The target is an EthD family reductase from Sphingomonas sp. TF3, and the chain shown may be only one domain of it: MGQERDQQAGRGQQDPRHPSVGLSDLWQHRTASDLWRNARRALLRVMAVITIIVCIKRKPGMTQEAFTAYWSDVHAPTLLACTDFTRHILSYVQHHLVVGGTAVAALFGASGDYDGVAALTFANEAALAAAFAEPKYITDVRPDEFNFVDIENCTTLLTSPFVVKAA
The starting binder is an 87-residue minibinder: MSELEKEQDEKLFAALDAGMKKELLETLKEYFADVDAPEIYEEAVDLLMKMKNTSDPEEKQRYMDEFDEVFKKLLAKYEEVERKRRQ

Modelled complex:
């Protein structure tokens, strides 16, 4: 689907001190309030968090159980010890496959052949870039990924979350 | 934990903040036709950064309210410049 414009018909009471302006060569009903609304939307987009989604394939030769255990019991502590890297992260969730979940997933269409999903959230793209450029990520965390991840066969998505329903 | 680690952390965060500040500033200038209001732009950007960097909902709301007041000043400056342009 193409983009869906979120129509927000401002229904609030107008503050009498806000200029009701029939100003200038802009449309008379869109000068001040349109500028405010559009600038606010643009600023909120700049401030939107970014979630990188990594759909992970396990290293050939590992069982699913060994992969999941390594990820949670070895890699996660290694990552957390790298405070220079983790300070950039607002949220990090490992999504482990549910045992027997493949049959349920098939009810919703074709399923991928991934062994887990990492979701890491950053304040913006600059914070994401800075995190993965940290020397200790490069020396300590990245090499450990080669112990359990099939790096070349992962799929990475850079996303902007929109919360439809909160927990 | 050391004083050196704190100083290095502060230096890193300052660089990341500078990048976001720059993008916010350029966005504001774009929408207000780069009107000459450097102190107002800086105040607006600083409030947006404070709003982003606090986890306290009451502080976030206060910064948002302060930003709205600064935004009104920027709008007034823009309208003043547009009025003179029409003369």
């Amino acid at each position: 689907m193409g983009q869906e414009r979120d129509q927000q018909a401002g229904r609030g009471q107008q503050d009498p001190r806000h200029p009701s302006v029939g100003l200038s060569d802009l449309w008379q009903h869109r000068t001040a309030s349109d500028l405010w609304r559009n600038a606010r939307r643009a600023l909120l987009r700049v401030m939107a968090v970014i979630t990188i989604i990594v759909c992970i394939k396990r290293k050939p030769g590992m069982t699913q159980e060994a992969f999941t255990a390594y990820w949670s019991d070895v890699h996660a502590p290694t990552l957390l010890a790298c405070t220079d890297f983790t300070r950039h992260i607002l949220s990090y969730v490992q999504h482990h496959l549910v045992v027997g979940g493949t049959a349920v997933a098939a009810l919703f269409g074709a399923s991928g052949d991934y062994d887990g999903v990492a979701a890491l959230t950053f304040a913006n793209e600059a914070a994401l870039a800075a995190a993965f450029a940290e020397p200790k990520y490069i020396t300590d965390v990245r090499p450990d990924e080669f112990n359990f991840v099939d790096i070349e066969n992962c799929t990475t998505l850079l996303t902007s979350p929109f919360v439809v329903k909160a927990a | 934990m050391s004083e050196l680690e704190k100083e290095q952390d502060e230096k890193l965060f300052a660089a990341l903040d500078a990048g976001m500040k720059k993008e916010l500033l350029e966005t504001l200038k774009e929408y207000f036709a780069d009107v000459d209001a450097p102190e107002i732009y800086e105040e607006a950007v600083d409030l947006l950064m404070k709003m982003k960097n606090t986890s306290d909902p009451e502080e976030k709301q206060r910064y948002m309210d302060e930003f709205d007041e600064v935004f009104k000043k920027l709008l007034a400056k823009y309208e003043e410049v547009e009025r003179k342009r029409r003369q």

The site to keep in view on the target is mostly helical. It takes in A32 through M47, the loop residues H29, R30 and T31 just before that stretch, the pair R87 and H88, and a later segment from A123 to A130. Small and oily side chains dominate, with W36 as a large aromatic and R87 and H88 as polar features. The binder offers three helices. Every structure and every effect on binding described here is computed, not measured at the bench. The starting design has no reliably placed pose, so its early rounds must be read from side-chain chemistry alone. Each round changes the best design so far, which we call the incumbent.

Round 1 makes the replacement K52L on the binder's helix 2. Against the target, the K52L variant is predicted to perform worse than the incumbent, so the start stays. A long, positively charged side chain becomes a compact oily one. Neither residue can be placed reliably against the target, so the contacts give no reason for the loss.

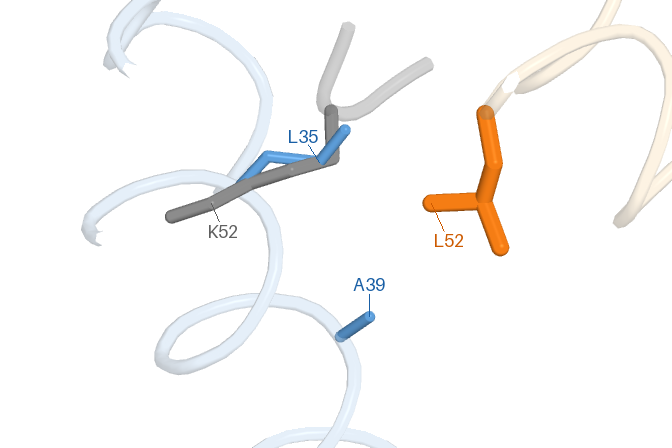
Close-up of K52L, with the old side chain gray, the new one orange and the target's L35 and A39 blue. These views use one predicted model apiece and draw its polar contacts as dashes; the description keeps to bonds found in a majority of the models.

Round 2 combines D9N on helix 1 with R86S near the end of helix 3. Predicted binding after D9N + R86S is about the same, and the incumbent is kept. One replacement removes a negative charge and the other a positive one. The model places none of these side chains with confidence, so all we can say is that the pair is tolerated.

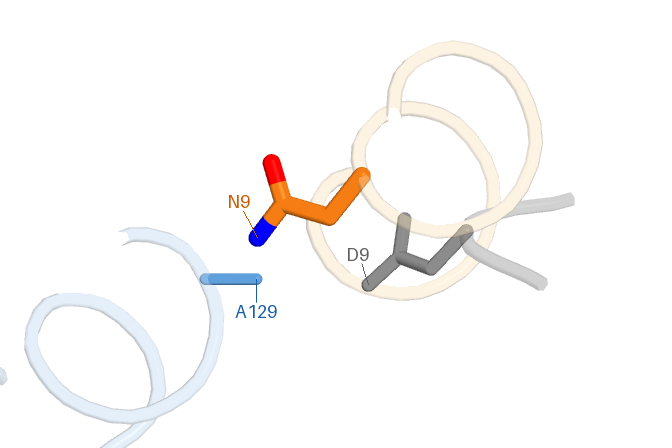
Close-up of D9N, with the target's A129 drawn.

Round 3 joins M20I on helix 1 to K72R on helix 3. For the binder carrying M20I + K72R, the association with the target is predicted to be on par with the incumbent, which carries on unchanged. Both replacements are conservative: isoleucine is still oily, and arginine is still positive. That fits an even result, though the interface remains too uncertain to show contacts at either position.

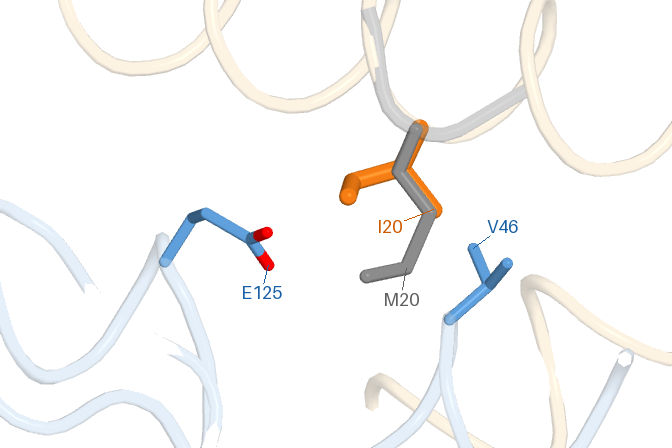
Close-up of M20I, with the target's V46 and E125 drawn.

Round 4 returns to the same helix 1 position with M20D. On the matter of M20D, predicted binding suffers, and the replacement is dropped. Here an oily side chain gives way to a short, negatively charged one. Set beside M20I, which kept the oily character and held level in its pair, this suggests that position 20 dislikes charge. That is an inference from chemistry, since no contact is resolved before or after.

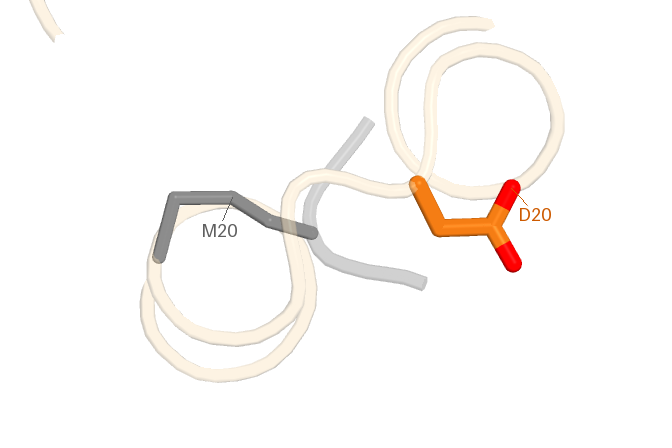
Close-up of M20D, with no target residue close enough to be drawn.

Round 5 pairs L12V with E23Q, both on helix 1. The predicted binding call for L12V + E23Q against the target is no real change, and the incumbent stands. Valine trims an oily side chain, while glutamine keeps roughly the size of glutamate and loses its charge. Neither position has a dependable contact yet, and an even result for a pair could hide two small effects that cancel.

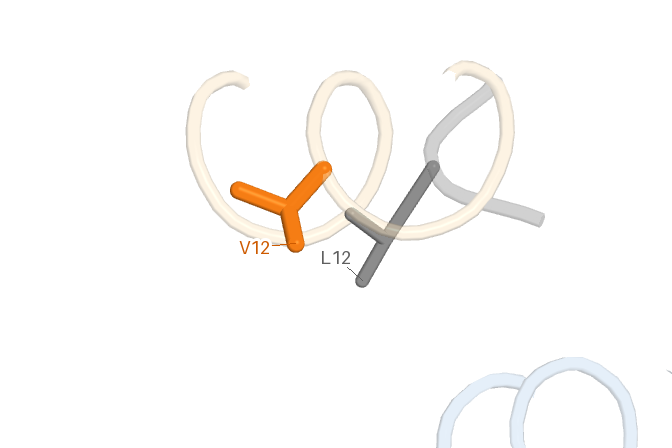
Close-up of L12V, with no target residue close enough to be drawn.

Round 6 makes R85H, close to the end of helix 3. Against the target, the R85H variant is predicted to perform about on par with the incumbent, so nothing is carried forward. Histidine is smaller than arginine and less reliably charged. The position has no confident contact in either form, and the model gives no sign that binding depends on the arginine.

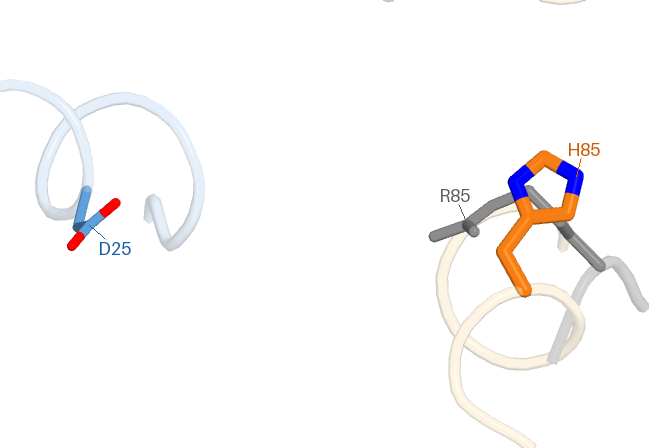
Close-up of R85H, with the target's D25 drawn.

Round 7 combines F32L, at the end of helix 1, with K72R on helix 3. Predicted binding after F32L + K72R is about the same, and the incumbent remains. Leucine gives up the aromatic ring but stays oily, and arginine preserves the positive charge. Keeping the character of both side chains may be why the pair is tolerated, although neither has a trustworthy place at the interface.

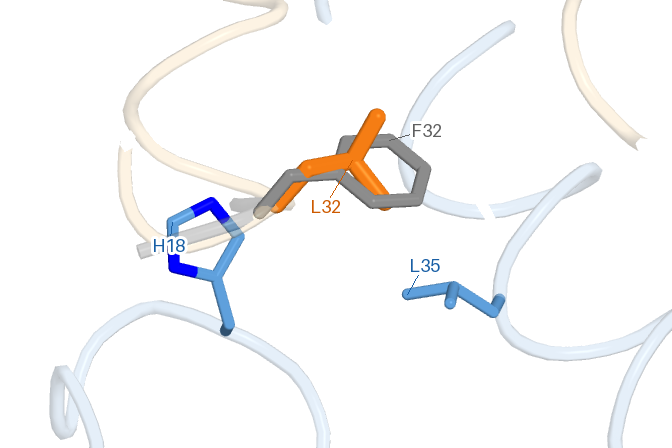
Close-up of F32L, with the target's H18 and L35 drawn.

Round 8 tries E23Q again, now with T27V, one helical turn further along helix 1. For the binder carrying E23Q + T27V, the association with the target is predicted to be roughly on par with the incumbent, which is retained. Valine swaps threonine's hydroxyl for a methyl group at nearly constant size. With both positions still unresolved, the lesson is modest: this pair, too, is tolerated.

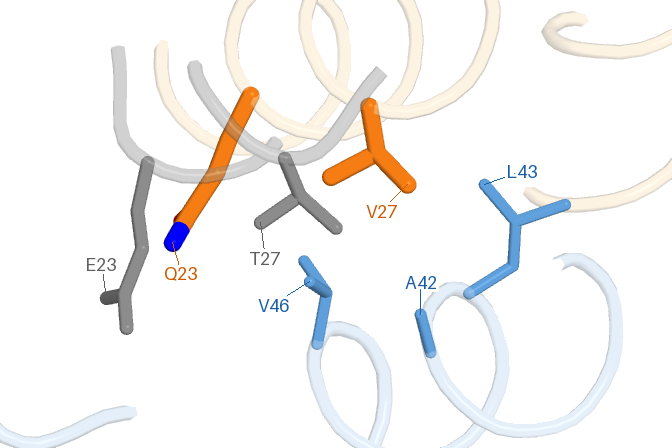
Close-up of E23Q + T27V, with the target's A42, L43 and V46 drawn.

Round 9 joins K52H on helix 2 to Y78W on helix 3. On the matter of K52H + Y78W, predicted binding improves, and both replacements enter the incumbent. The interface now comes into focus. W78 lies against the target's H29, T31, A32 and L35, while H52 touches M47 and N124. Tryptophan's broad aromatic surface plausibly suits that mixed patch. Losing the lysine's charge cannot be the whole story at position 52, because K52L lost it too and fared worse. The two replacements arrive together, so neither can claim the gain.

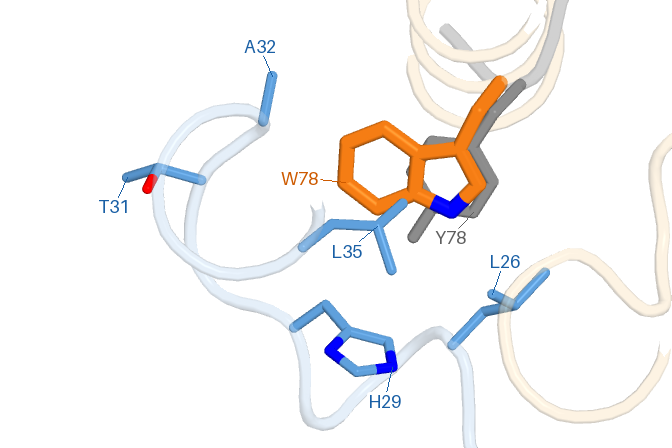
Close-up of Y78W, with the old binder laid onto the new pose and the target's L26, H29, T31, A32 and L35 drawn.

Round 10 makes L48G on helix 2. The predicted binding call for L48G against the target is a loss, and the incumbent keeps its leucine. In the incumbent, L48 rests against L43 and M47, two oily target residues. Glycine has no side chain to fill that space, and the variant's own placement becomes unreliable. Lost oily contact is a reasonable explanation.

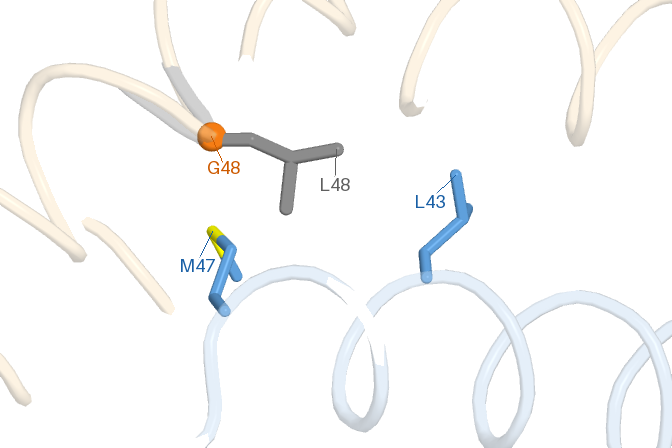
Close-up of L48G, laid onto the earlier design's pose, with the target's L43 and M47 drawn.

Round 11 makes D34A in the loop after helix 1. Against the target, the D34A variant is predicted to perform far worse than the incumbent, so the aspartate stays. D34 has no steady contact with the target to lose, and the variant has no dependable pose. The contacts therefore do not explain this large drop. The aspartate may matter to the binder's own shape, but that is only a possibility.

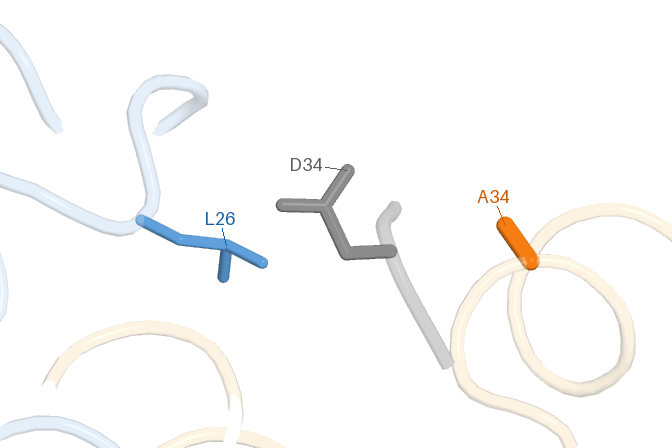
Close-up of D34A, laid onto the earlier design's pose, with the target's L26 drawn.

Round 12 combines L16H on helix 1 with F71I on helix 3. Predicted binding after L16H + F71I is stronger, and the incumbent takes up both. The binder shifts on the target. L16 had been resting on E125 and A126; H16 instead hydrogen-bonds to H88 and also touches A127. F71 had covered W36, A39, R40 and L43, whereas I71 keeps only W36. Elsewhere, Q8 gains a hydrogen bond to R87, and F67 exchanges L43 for W36. D68 loses its salt bridge with R40, and L75 loses L35. The new polar pairing at H88 may help outweigh those losses, but the shared change leaves the credit undivided.

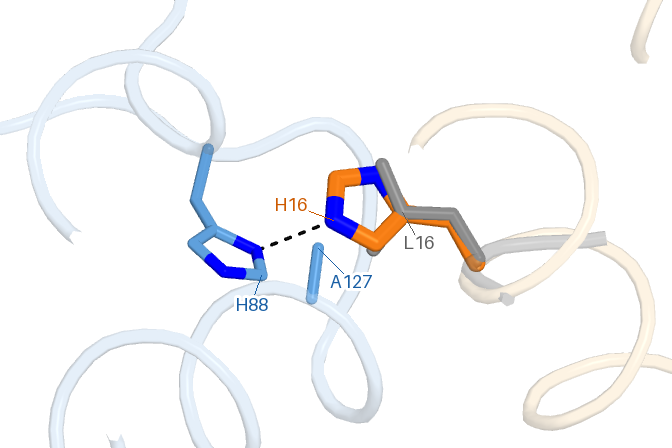
Close-up of L16H, with the old binder laid onto the new pose and the target's H88 and A127 drawn.

Round 13 pairs F67M with L75I, both on helix 3. For the binder carrying F67M + L75I, the association with the target is predicted to be about on par with the incumbent, which is left alone. M67 only grazes W36, where F67 sat firmly against it. I75 keeps A32 but gives up W36. The pose moves again, and W78 and E79 both lose A32. Both new side chains remain oily, which may soften the cost of this thinner contact.

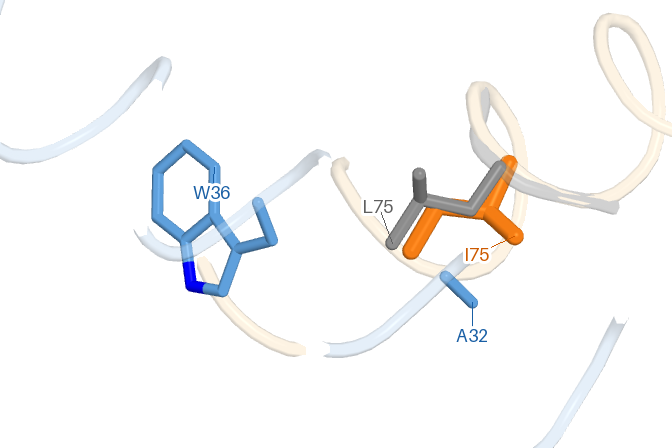
Close-up of L75I, with the old binder laid onto the new pose and the target's A32 and W36 drawn.

Round 14 tests L12V by itself on helix 1. On the matter of L12V, predicted binding improves, and valine joins the incumbent. Leucine and valine touch the same two target residues, R87 and H88, so the contact list does not explain the gain. The same replacement was part of an even result in round 5, alongside E23Q and on a different background. Its value may therefore depend on the surrounding design.

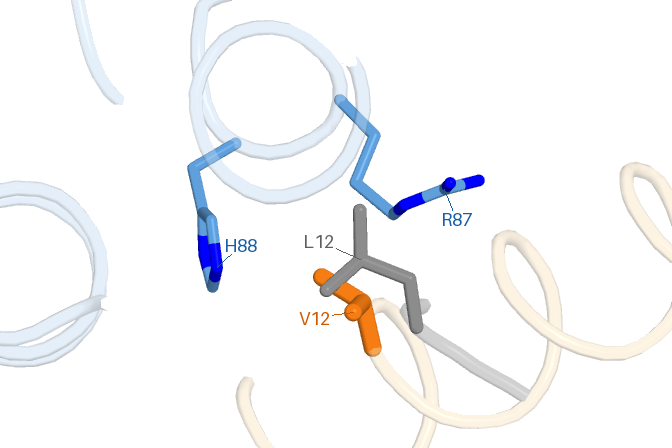
Close-up of L12V, with the target's R87 and H88 drawn.

Round 15 combines L28V on helix 1 with E79D on helix 3. The predicted binding call for L28V + E79D against the target is essentially no change, and the incumbent stands. V28 stays against L43, just as L28 did. D79 is one carbon shorter than glutamate and now only skims A32. Oily contact survives at 28 and negative charge at 79, which fits a level result.

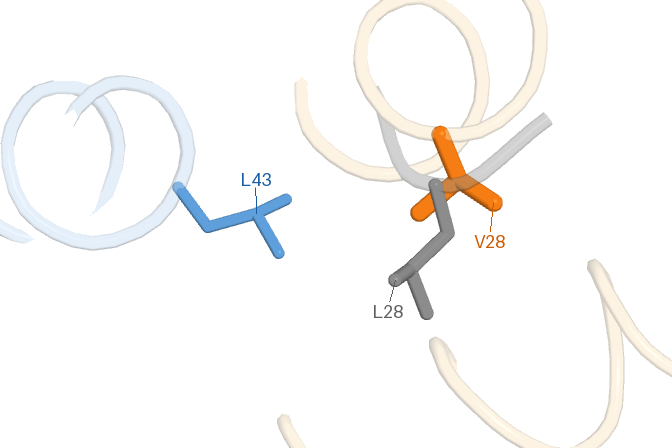
Close-up of L28V, with the target's L43 drawn.

Round 16 joins A15E to E23N, both on helix 1. Against the target, the A15E + E23N variant is predicted to perform far better than the incumbent, and both replacements are carried forward. A15 had no steady partner; E15 makes light contact with H88 and A130. At position 23, glutamate and asparagine both rest on V46. Removing a charge beside that oily residue might help, but E23Q also removed it and its two pairs came out level, so that cannot be a full account. The large gain belongs to the pair, and these contacts explain it only partly.

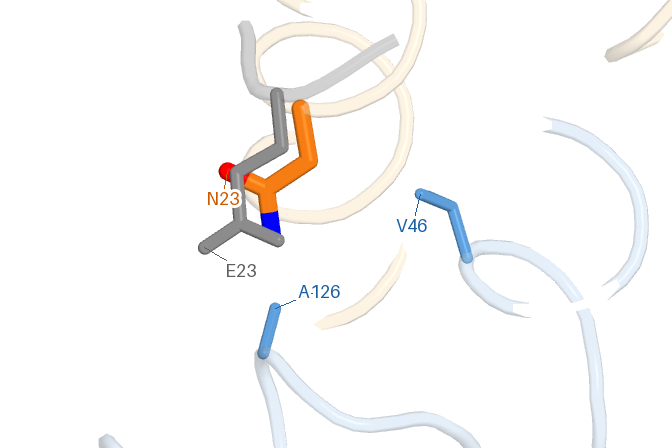
Close-up of E23N, with the target's V46 and A126 drawn.

Round 17 makes Y31I near the end of helix 1. Predicted binding after Y31I is much weaker, so the incumbent keeps its tyrosine. Y31 spans H29, L35, N38, A39 and A42, an unusually wide set of target contacts. Isoleucine is oily but lacks the aromatic ring and the hydroxyl, and it has no confident placement. Losing that broad surface is the likeliest reason for the large drop.

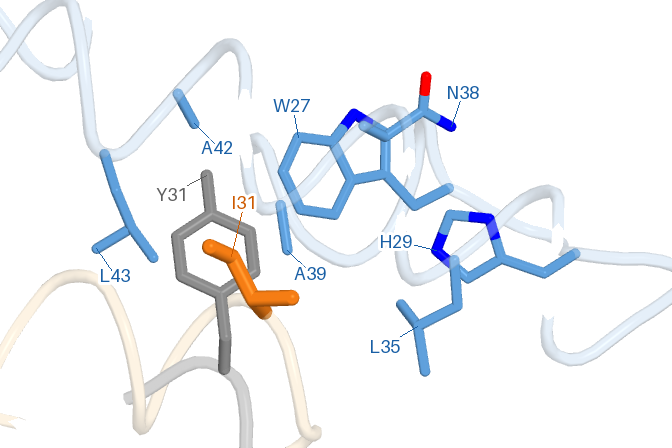
Close-up of Y31I, with the target's W27, H29, L35, N38, A39, A42 and L43 drawn.

Round 18 pairs F13S with K21R, both on helix 1. For the binder carrying F13S + K21R, the association with the target is predicted to be about on par with the incumbent, and neither replacement is adopted. None of the four side chains has a steady target contact. Elsewhere, W78 gains R30 while Q8 loses its hydrogen bond to R87. With positions 13 and 21 away from the target's surface, a level result is unsurprising.

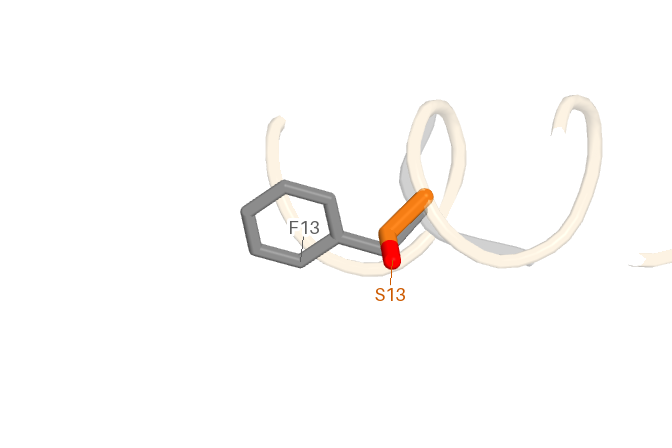
Close-up of F13S, with no target residue close enough to be drawn.

The best design overall is therefore the incumbent from round 16, carrying L12V, A15E, L16H, E23N, K52H, F71I and Y78W. It is predicted to bind far better than the start, with a confidently modelled interface: MSELEKEQDEKVFAEHDAGMKKNLLETLKEYFADVDAPEIYEEAVDLLMKMHNTSDPEEKQRYMDEFDEVIKKLLAKWEEVERKRRQ

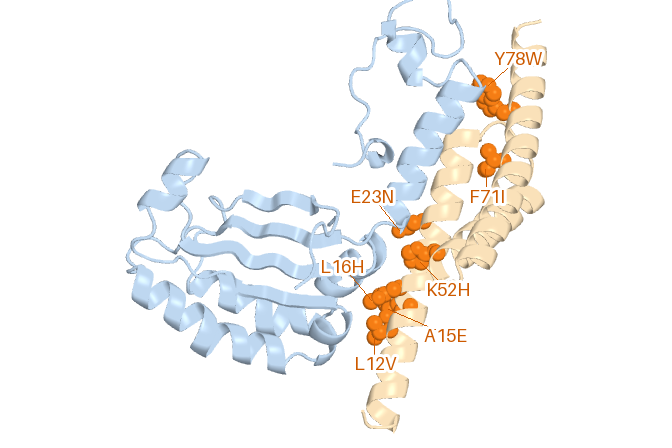
The whole final complex, with the target pale blue, the binder pale orange and the side chains that differ from the start shown as orange spheres.

What does this target want from a binder? The predictions favor a largely oily helix 1 laid along the target's A42 to M47, where L24, T27 and L28 meet L43 and its neighbors. Y31 is the clearest anchor: keep a broad aromatic there, since isoleucine costs a great deal. On helix 2, position 48 needs oily bulk against L43 and M47, and glycine fails. Position 52 accepts histidine in a successful pair, while leucine does worse.

On helix 3, a large aromatic at 78 suits H29, T31, A32 and L35, though tryptophan was tested only alongside K52H. Oily side chains at 67, 71 and 75 suit W36, with some freedom in their exact shape. Near R87 and H88, the predictions favor valine at 12 in the later background and a polar histidine at 16, the latter proven only together with F71I. Asparagine at 23 with glutamate at 15 is a strong pair whose credit cannot be split.

Avoid a negative charge at 20, which faces M47 and N124 in the final model, and avoid stripping side chains from the oily core of the interface. Leave D34 alone as well: its replacement by alanine is predicted to be very costly, even though it touches nothing on the target.